The binder covered a patch on a bacterial ketopantoate reductase PanE/ApbA-like protein where an exposed strand edge ran between helices. This 83-residue minibinder paired its first strand with that edge, laid its helix on one side and reached across the other with its second strand and loops.

Target sequence: MRLRGSARLTLPDGTGADRVAETLRGTRCTVELASDFRSVAWRKLLQNAAAGLMALTGRRAGMFARADIAELTRVYLRECLRVARAEGAQLEEDVPEEILAGFRASPADLSTSILTDREAGRALEWDIRNGVVSRLGRVHGIPTPTSDVVTALLAATSDGPR

Starting binder: MEFYFLYENDDGQSYVYFPGSEPPELDFDDITEEEVELIASALIDWLREVIPADTIHLRITFTNEDGDYVSRNYTVRRRRRRR

A model of the two together, with the target as the first chain:
Amino acid sequence: MRLRGSARLTLPDGTGADRVAETLRGTRCTVELASDFRSVAWRKLLQNAAAGLMALTGRRAGMFARADIAELTRVYLRECLRVARAEGAQLEEDVPEEILAGFRASPADLSTSILTDREAGRALEWDIRNGVVSRLGRVHGIPTPTSDVVTALLAATSDGPR
Amino acid sequence: MEFYFLYENDDGQSYVYFPGSEPPELDFDDITEEEVELIASALIDWLREVIPADTIHLRITFTNEDGDYVSRNYTVRRRRRRR
């Protein structure tokens, strides 16, 4: 079964983005305006970062049912949260647990774009999903040892010599 | 860092676009070329007002009604404010 294609664009409120929403009303594209866009964007980036674990393992969302993967995800996302907060995101302390819970509640065969890219032999978006956390950690003097490992492994998976 | 926008599709695939990254590919599934051009035009008109860089690139990929995988590439130049 194929779900009908649609897209959701979330744009920062107060930037004239209401014109985009008005222009696209009635199209397949749903436009949402966020008053705290920085926090919304960082929360999504944390979710995308955790999804990188599926690309590393070649396993779908069912992997998050493993207790060891769940704990790794918590450690990783709490690290990412510290960086996000240093970047001005107003994310609650329970956001890492909420993201993990979302993956654990998903169908076990649920995939993600970075895993699909790996399965197709395409380049992975490791830099913009995972590497950015490490880079900003350095800018803010925040240790990111988990992100450094995840990023290095994703980069090697994507771009390394075989 | 500053983010431009968040995009999500029906399959839960998402991108957060920001300065200094490779432009994300906005991947629309099962969409017409006319609708893609409308979305691109609306986004570009807005991005010209808000991007912090002088120029960014936007790529939209999609599967058209014939099942062909298509890519559209755009150069977005920041609108210069009048004095």

All structures and outcomes here came from computational predictions, and no affinity was measured. Each design was made from the current lead, the best so far, and compared with it.

## Design 1: Phe5Leu/Phe18Ser

Binder Phe5, in the first strand, rested against target Leu9 and Leu11, while Phe18, in a loop, touched target Ile128. With Phe5Leu/Phe18Ser, predicted affinity was lower. Neither replacement kept a steady contact, and the binder shifted. Lost hydrophobic packing was the likely cause, though the two substitutions could not be judged separately.

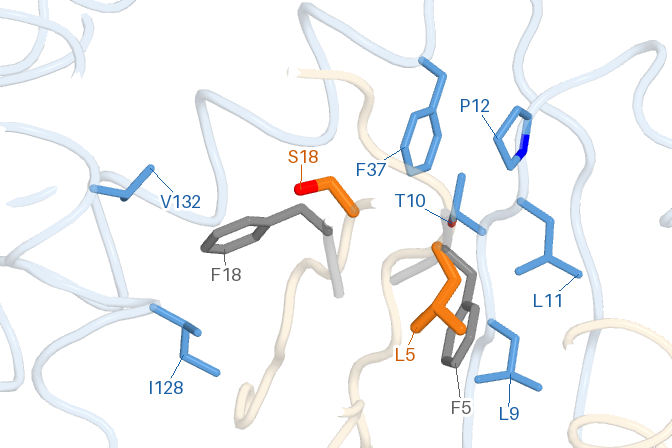
Phe5Leu/Phe18Ser, with old side chains gray, new ones orange and target residues blue, including Leu9, Leu11 and Ile128. Dashes in these pictures mark polar contacts in a single prediction; some don't hold up in repeat predictions, and the text doesn't count them.

## Design 2: Gln13Met

Gln13Met changed a second-strand residue that only grazed target Ser113. Predicted affinity stayed about the same, so the substitution was left behind. Methionine met target Thr112, but the binder moved and its Phe18 left target Ile128, suggesting that gains and losses cancelled.

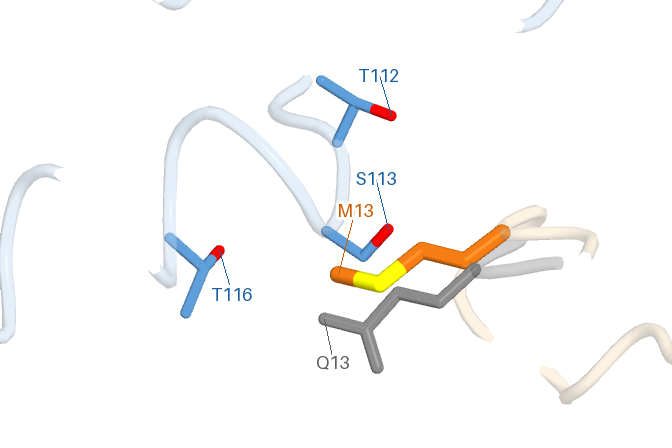
Gln13Met beside target Thr112, Ser113 and Thr116.

## Design 3: Trp46Ile

Trp46, on the binder's helix, lay among target Leu11, Pro12, Thr15, Ala17 and Val20 and hydrogen-bonded to Thr15. Trp46Ile gave far lower predicted affinity, and the binder could no longer be placed reliably. Isoleucine probably filled too little of this pocket, and its side chain had no hydrogen-bond donor.

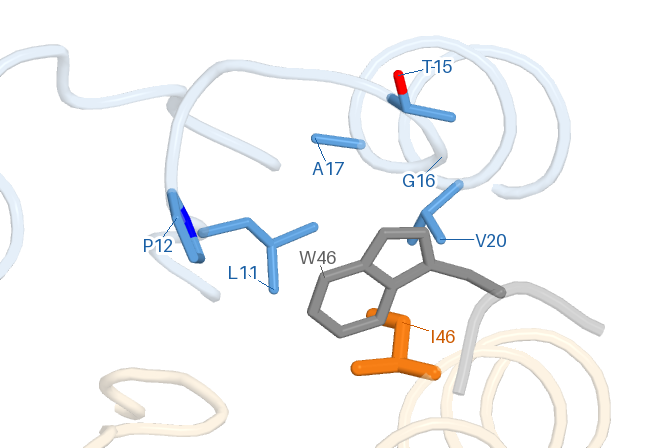
Trp46Ile among target Leu11, Pro12, Thr15, Ala17 and Val20.

## Design 4: Phe3Asp/Ala42Lys

Phe3Asp/Ala42Lys altered a binder loop residue that touched target Phe37, Ala41 and Trp42, and a helix residue that faced target Thr23 and Leu24. Predicted affinity fell sharply. No dependable complex emerged. Both substitutions put charge against largely nonpolar surface, so either could have been responsible.

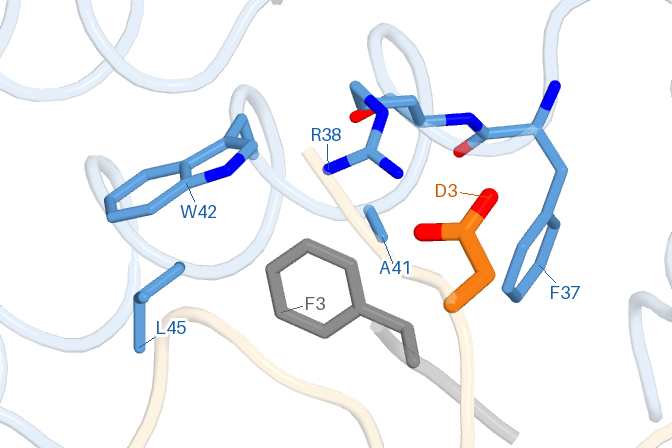
Phe3Asp, overlaid on the earlier design's pose, near target Phe37, Ala41 and Trp42.

## Design 5: Asp10Leu/Trp46Ile

Binder Asp10, in a loop, contacted target Gly5 and Ser6 and hydrogen-bonded to the Ser6 backbone. Asp10Leu/Trp46Ile replaced it along with the tryptophan beside target Thr15. The result was a much lower predicted affinity, with no trustworthy binding geometry. Trp46Ile had done this alone, so little could be inferred about Leu10.

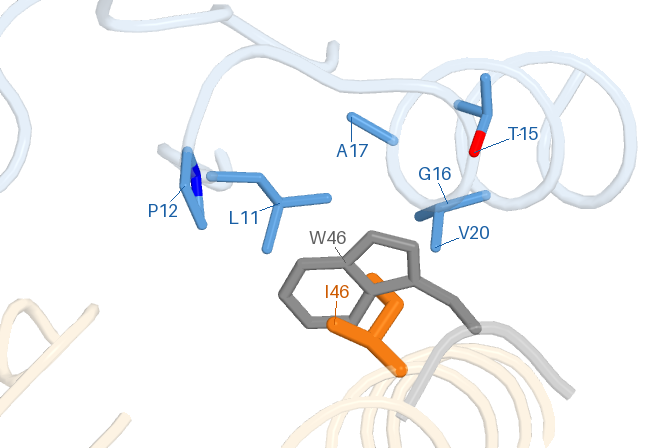
Trp46Ile from this pair, with target Leu11, Pro12, Thr15 and Val20.

## Design 6: Asp30Gln/Ala42Phe

The backbone of binder loop residue Asp30 hydrogen-bonded to target Arg28, and binder Ala42 sat against target Thr23 and Leu24. Predicted affinity was far lower for Asp30Gln/Ala42Phe, and the binder's placement became uncertain. Like lysine, phenylalanine may have been too large for position 42, although neither was tested alone.

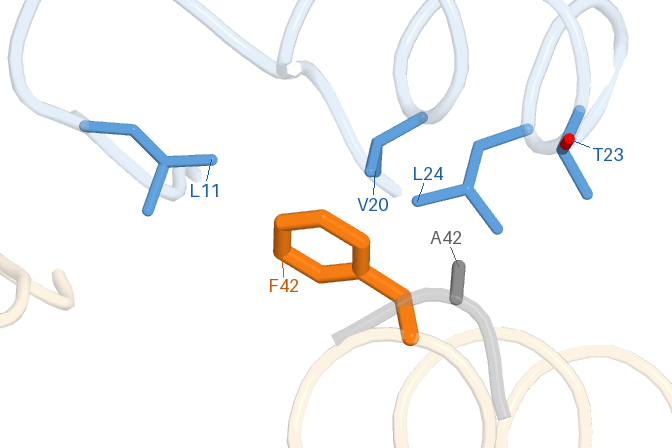
Ala42Phe facing target Val20, Thr23 and Leu24.

## Design 7: Tyr15Lys

Tyr15Lys replaced a second-strand residue that had no lasting contact with the target. Predicted affinity was higher, and this design became the current lead. Lys15 formed a salt bridge with target Glu125, and binder Val16 gained contact with target Ala41. The long, positive side chain probably helped by reaching a negative charge that tyrosine had left unused.

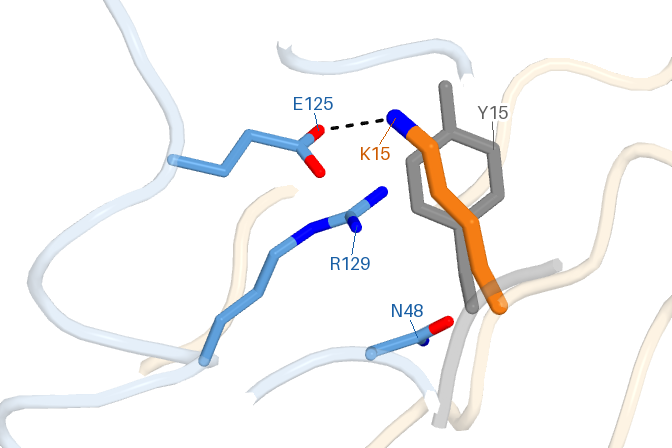
Tyr15Lys near target Asn48, Glu125 and Arg129.

## Design 8: Tyr7Phe

Tyr7Phe removed the hydroxyl from a first-strand ring lying on target Ala7 and Leu9. Predicted affinity was essentially unchanged, and Tyr7 stayed. Phenylalanine kept both contacts and added target Leu3 and Cys29, while binder Phe28 lost target Ala7. The hydroxyl appeared dispensable.

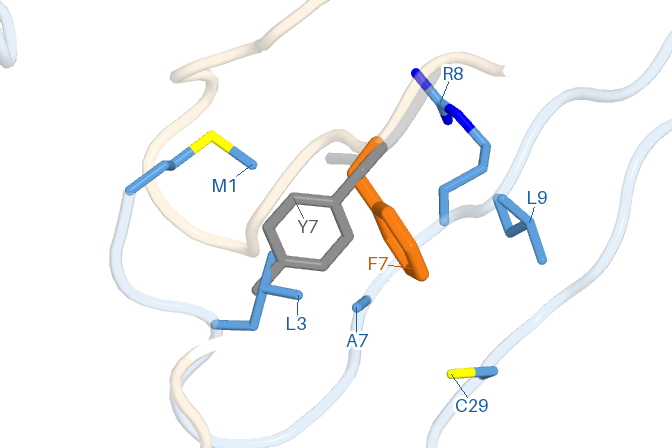
Tyr7Phe with target Leu3, Ala7, Leu9 and Cys29.

## Design 9: Leu26Gly

Leu26, in the binder's third strand, only brushed target Leu9. Leu26Gly lowered predicted affinity. Glycine made no stable contact, binder Phe28 lost target Cys29, and binder Asp29 lost its bonds to target Arg4 and Arg28. A flexible glycine may have loosened the strand that positioned these neighbours.

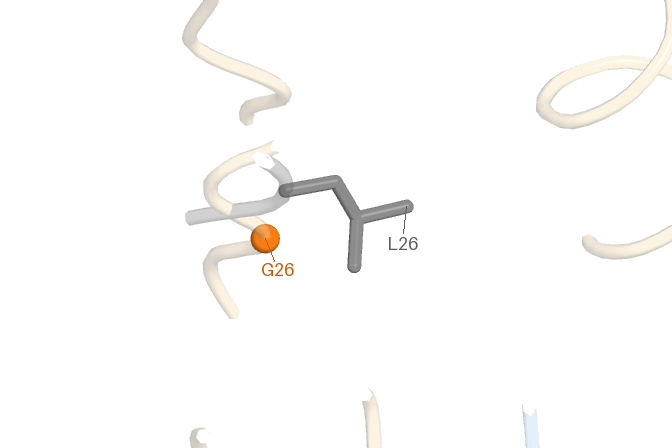
Leu26Gly, with the old binder overlaid on the new pose and no target residue near enough to draw.

## Design 10: Asp29Glu

Asp29Glu lengthened a third-strand residue that formed a salt bridge with target Arg4 and a backbone hydrogen bond to target Arg28. Predicted affinity held level, as did the current lead. Glu29 kept the backbone bond and touched target Arg2 and Arg4, while binder Asp11 took up a salt bridge to Arg4, plausibly an even exchange.

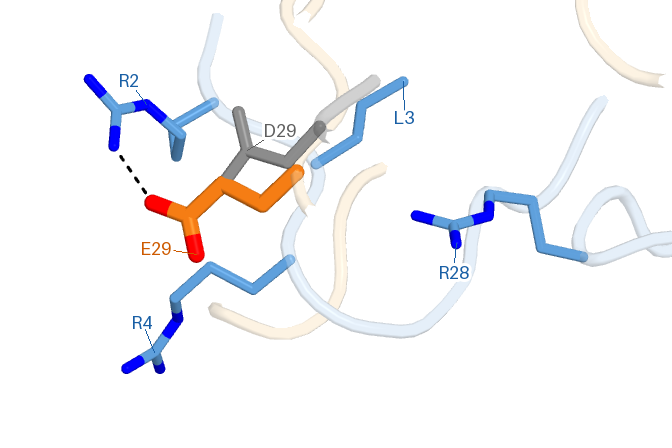
Asp29Glu among target Arg2, Arg4 and Arg28.

## Design 11: Leu6Ile

Binder Leu6, in the first strand, paired backbones with target Thr10 and packed against Thr10, Phe37 and Lys44. Leu6Ile raised predicted affinity and joined Lys15 in the current lead. Isoleucine preserved those interactions and added target Val40 and Ala41, although binder Val16 lost Ala41. Its branching near the backbone, which generally suits strands, probably gave a closer fit against the target helix.

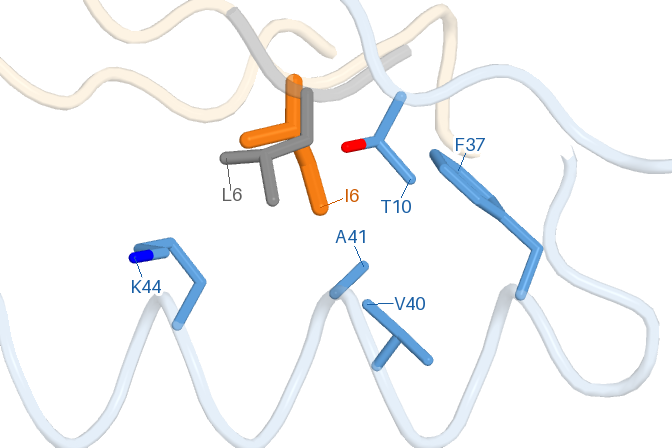
Leu6Ile with target Thr10, Phe37, Val40, Ala41 and Lys44.

## Design 12: Asn9Asp

Asn9Asp added a charge to a first-strand residue that lightly touched target Ser6 and Ala7. Predicted affinity came out lower. Asp9 made only glancing contact with target Arg4 and Ser6, and binder Asp10 lost its packing against Ser6. Another acid among binder Glu8, Asp10 and Asp11 may have unsettled the adjoining loop.

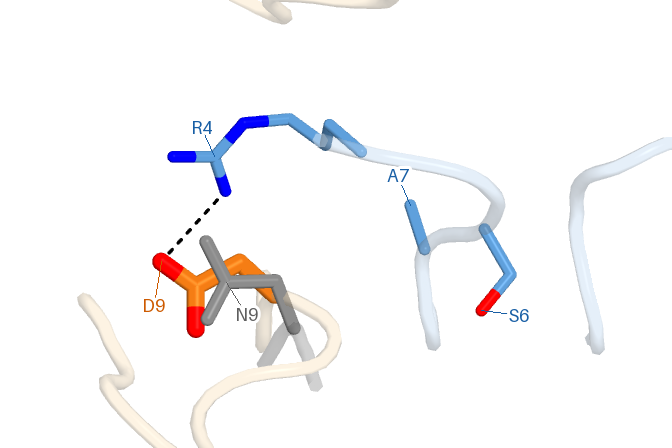
Asn9Asp near target Arg4, Ser6 and Ala7.

## Design 13: Trp46Ser

Trp46Ser put a small polar residue in place of the ring that spanned target Leu11, Pro12, Thr15, Ala17 and Val20. A large drop in predicted affinity followed. Serine scarcely reached Leu11 and Val20, and binder Glu35 lost its contact with target Thr27 and its hydrogen bond to target Arg28. Together with Trp46Ile, this suggested that tryptophan anchored the binder's helix.

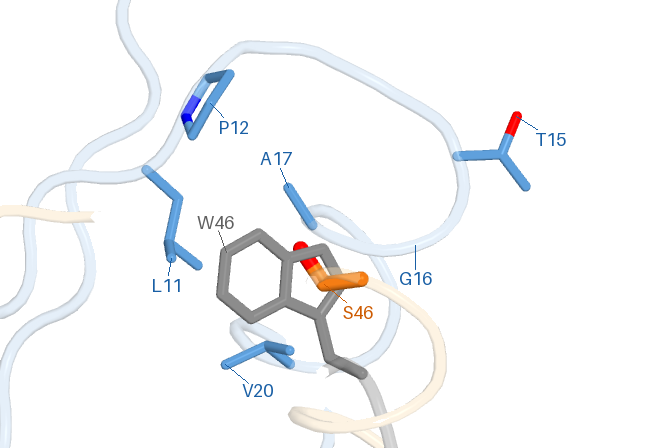
Trp46Ser among target Leu11, Pro12, Thr15 and Val20.

## Design 14: Asp27Glu

Asp27Glu extended a third-strand residue with no persistent target partner. There was no appreciable change in predicted affinity, and Asp27 remained. Glutamate found no partner either, which likely explained the result.

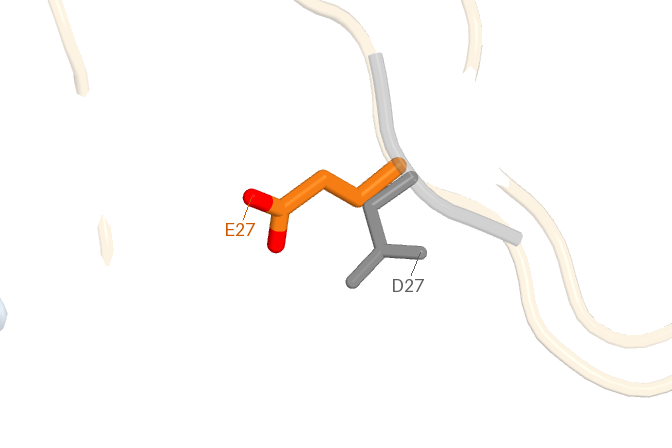
Asp27Glu, with no target residue close enough to show.

## Design 15: Asp10Glu/Asp29Ala

In the current lead, Asp10 touched target Gly5 and Ser6 and hydrogen-bonded to Ser6, while Asp29 bonded through its backbone to target Arg28. Asp10Glu/Asp29Ala had higher predicted affinity, and both substitutions were kept. Glu10 lay against target Ala7 and formed a salt bridge with Arg28. Ala29 retained the backbone bond and touched target Arg4, while binder Glu8 lost its salt bridge to target Lys44. Glutamate's extra reach may have helped, but neither substitution was tested alone.

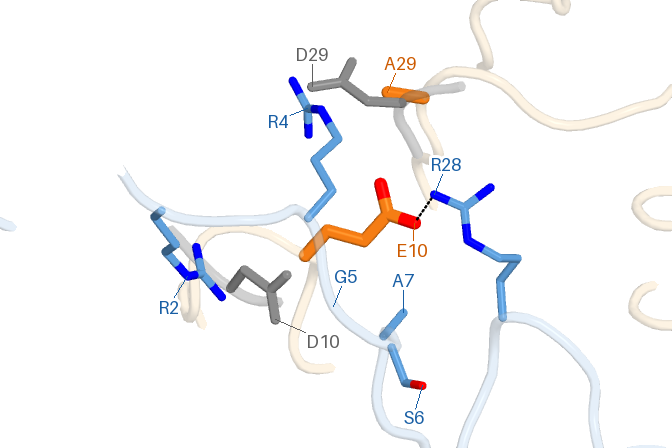
Asp10Glu/Asp29Ala with target Arg4, Ser6, Ala7 and Arg28.

## The resulting binder

The best design overall carried Leu6Ile/Asp10Glu/Tyr15Lys/Asp29Ala. Its interface was modelled confidently, and its predicted affinity was far higher than the starting binder's.

Final binder: MEFYFIYENEDGQSKVYFPGSEPPELDFADITEEEVELIASALIDWLREVIPADTIHLRITFTNEDGDYVSRNYTVRRRRRRR

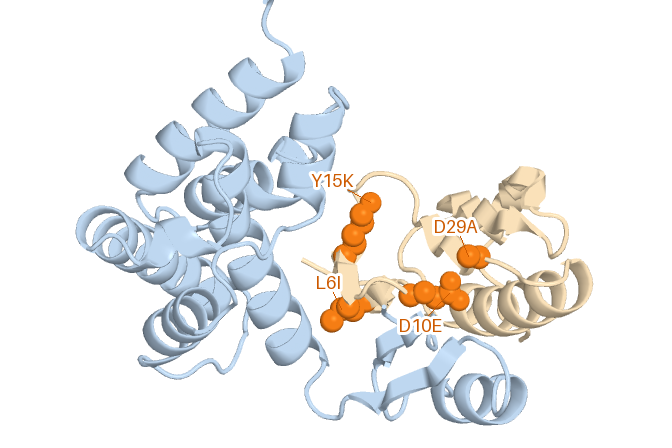
The final complex, with the target pale blue, the binder pale orange and the substituted side chains as orange spheres.

The predictions favored a binder whose first strand paired with target Arg8 and Thr10, flanked by hydrophobic side chains. The clearest requirement was tryptophan at binder position 46, and isoleucine suited position 6 better than leucine. Paired substitutions suggested, less firmly, keeping phenylalanines at 3, 5 and 18 and a small residue at 42.

Around this core, the predictions favored long charged side chains: binder Lys15 opposite target Glu125 and, in combination with Ala29, binder Glu10 opposite target Arg28. They argued against shrinking Trp46, placing glycine at 26 or aspartate at 9, and, more tentatively, putting charge at 3 or bulk at 42.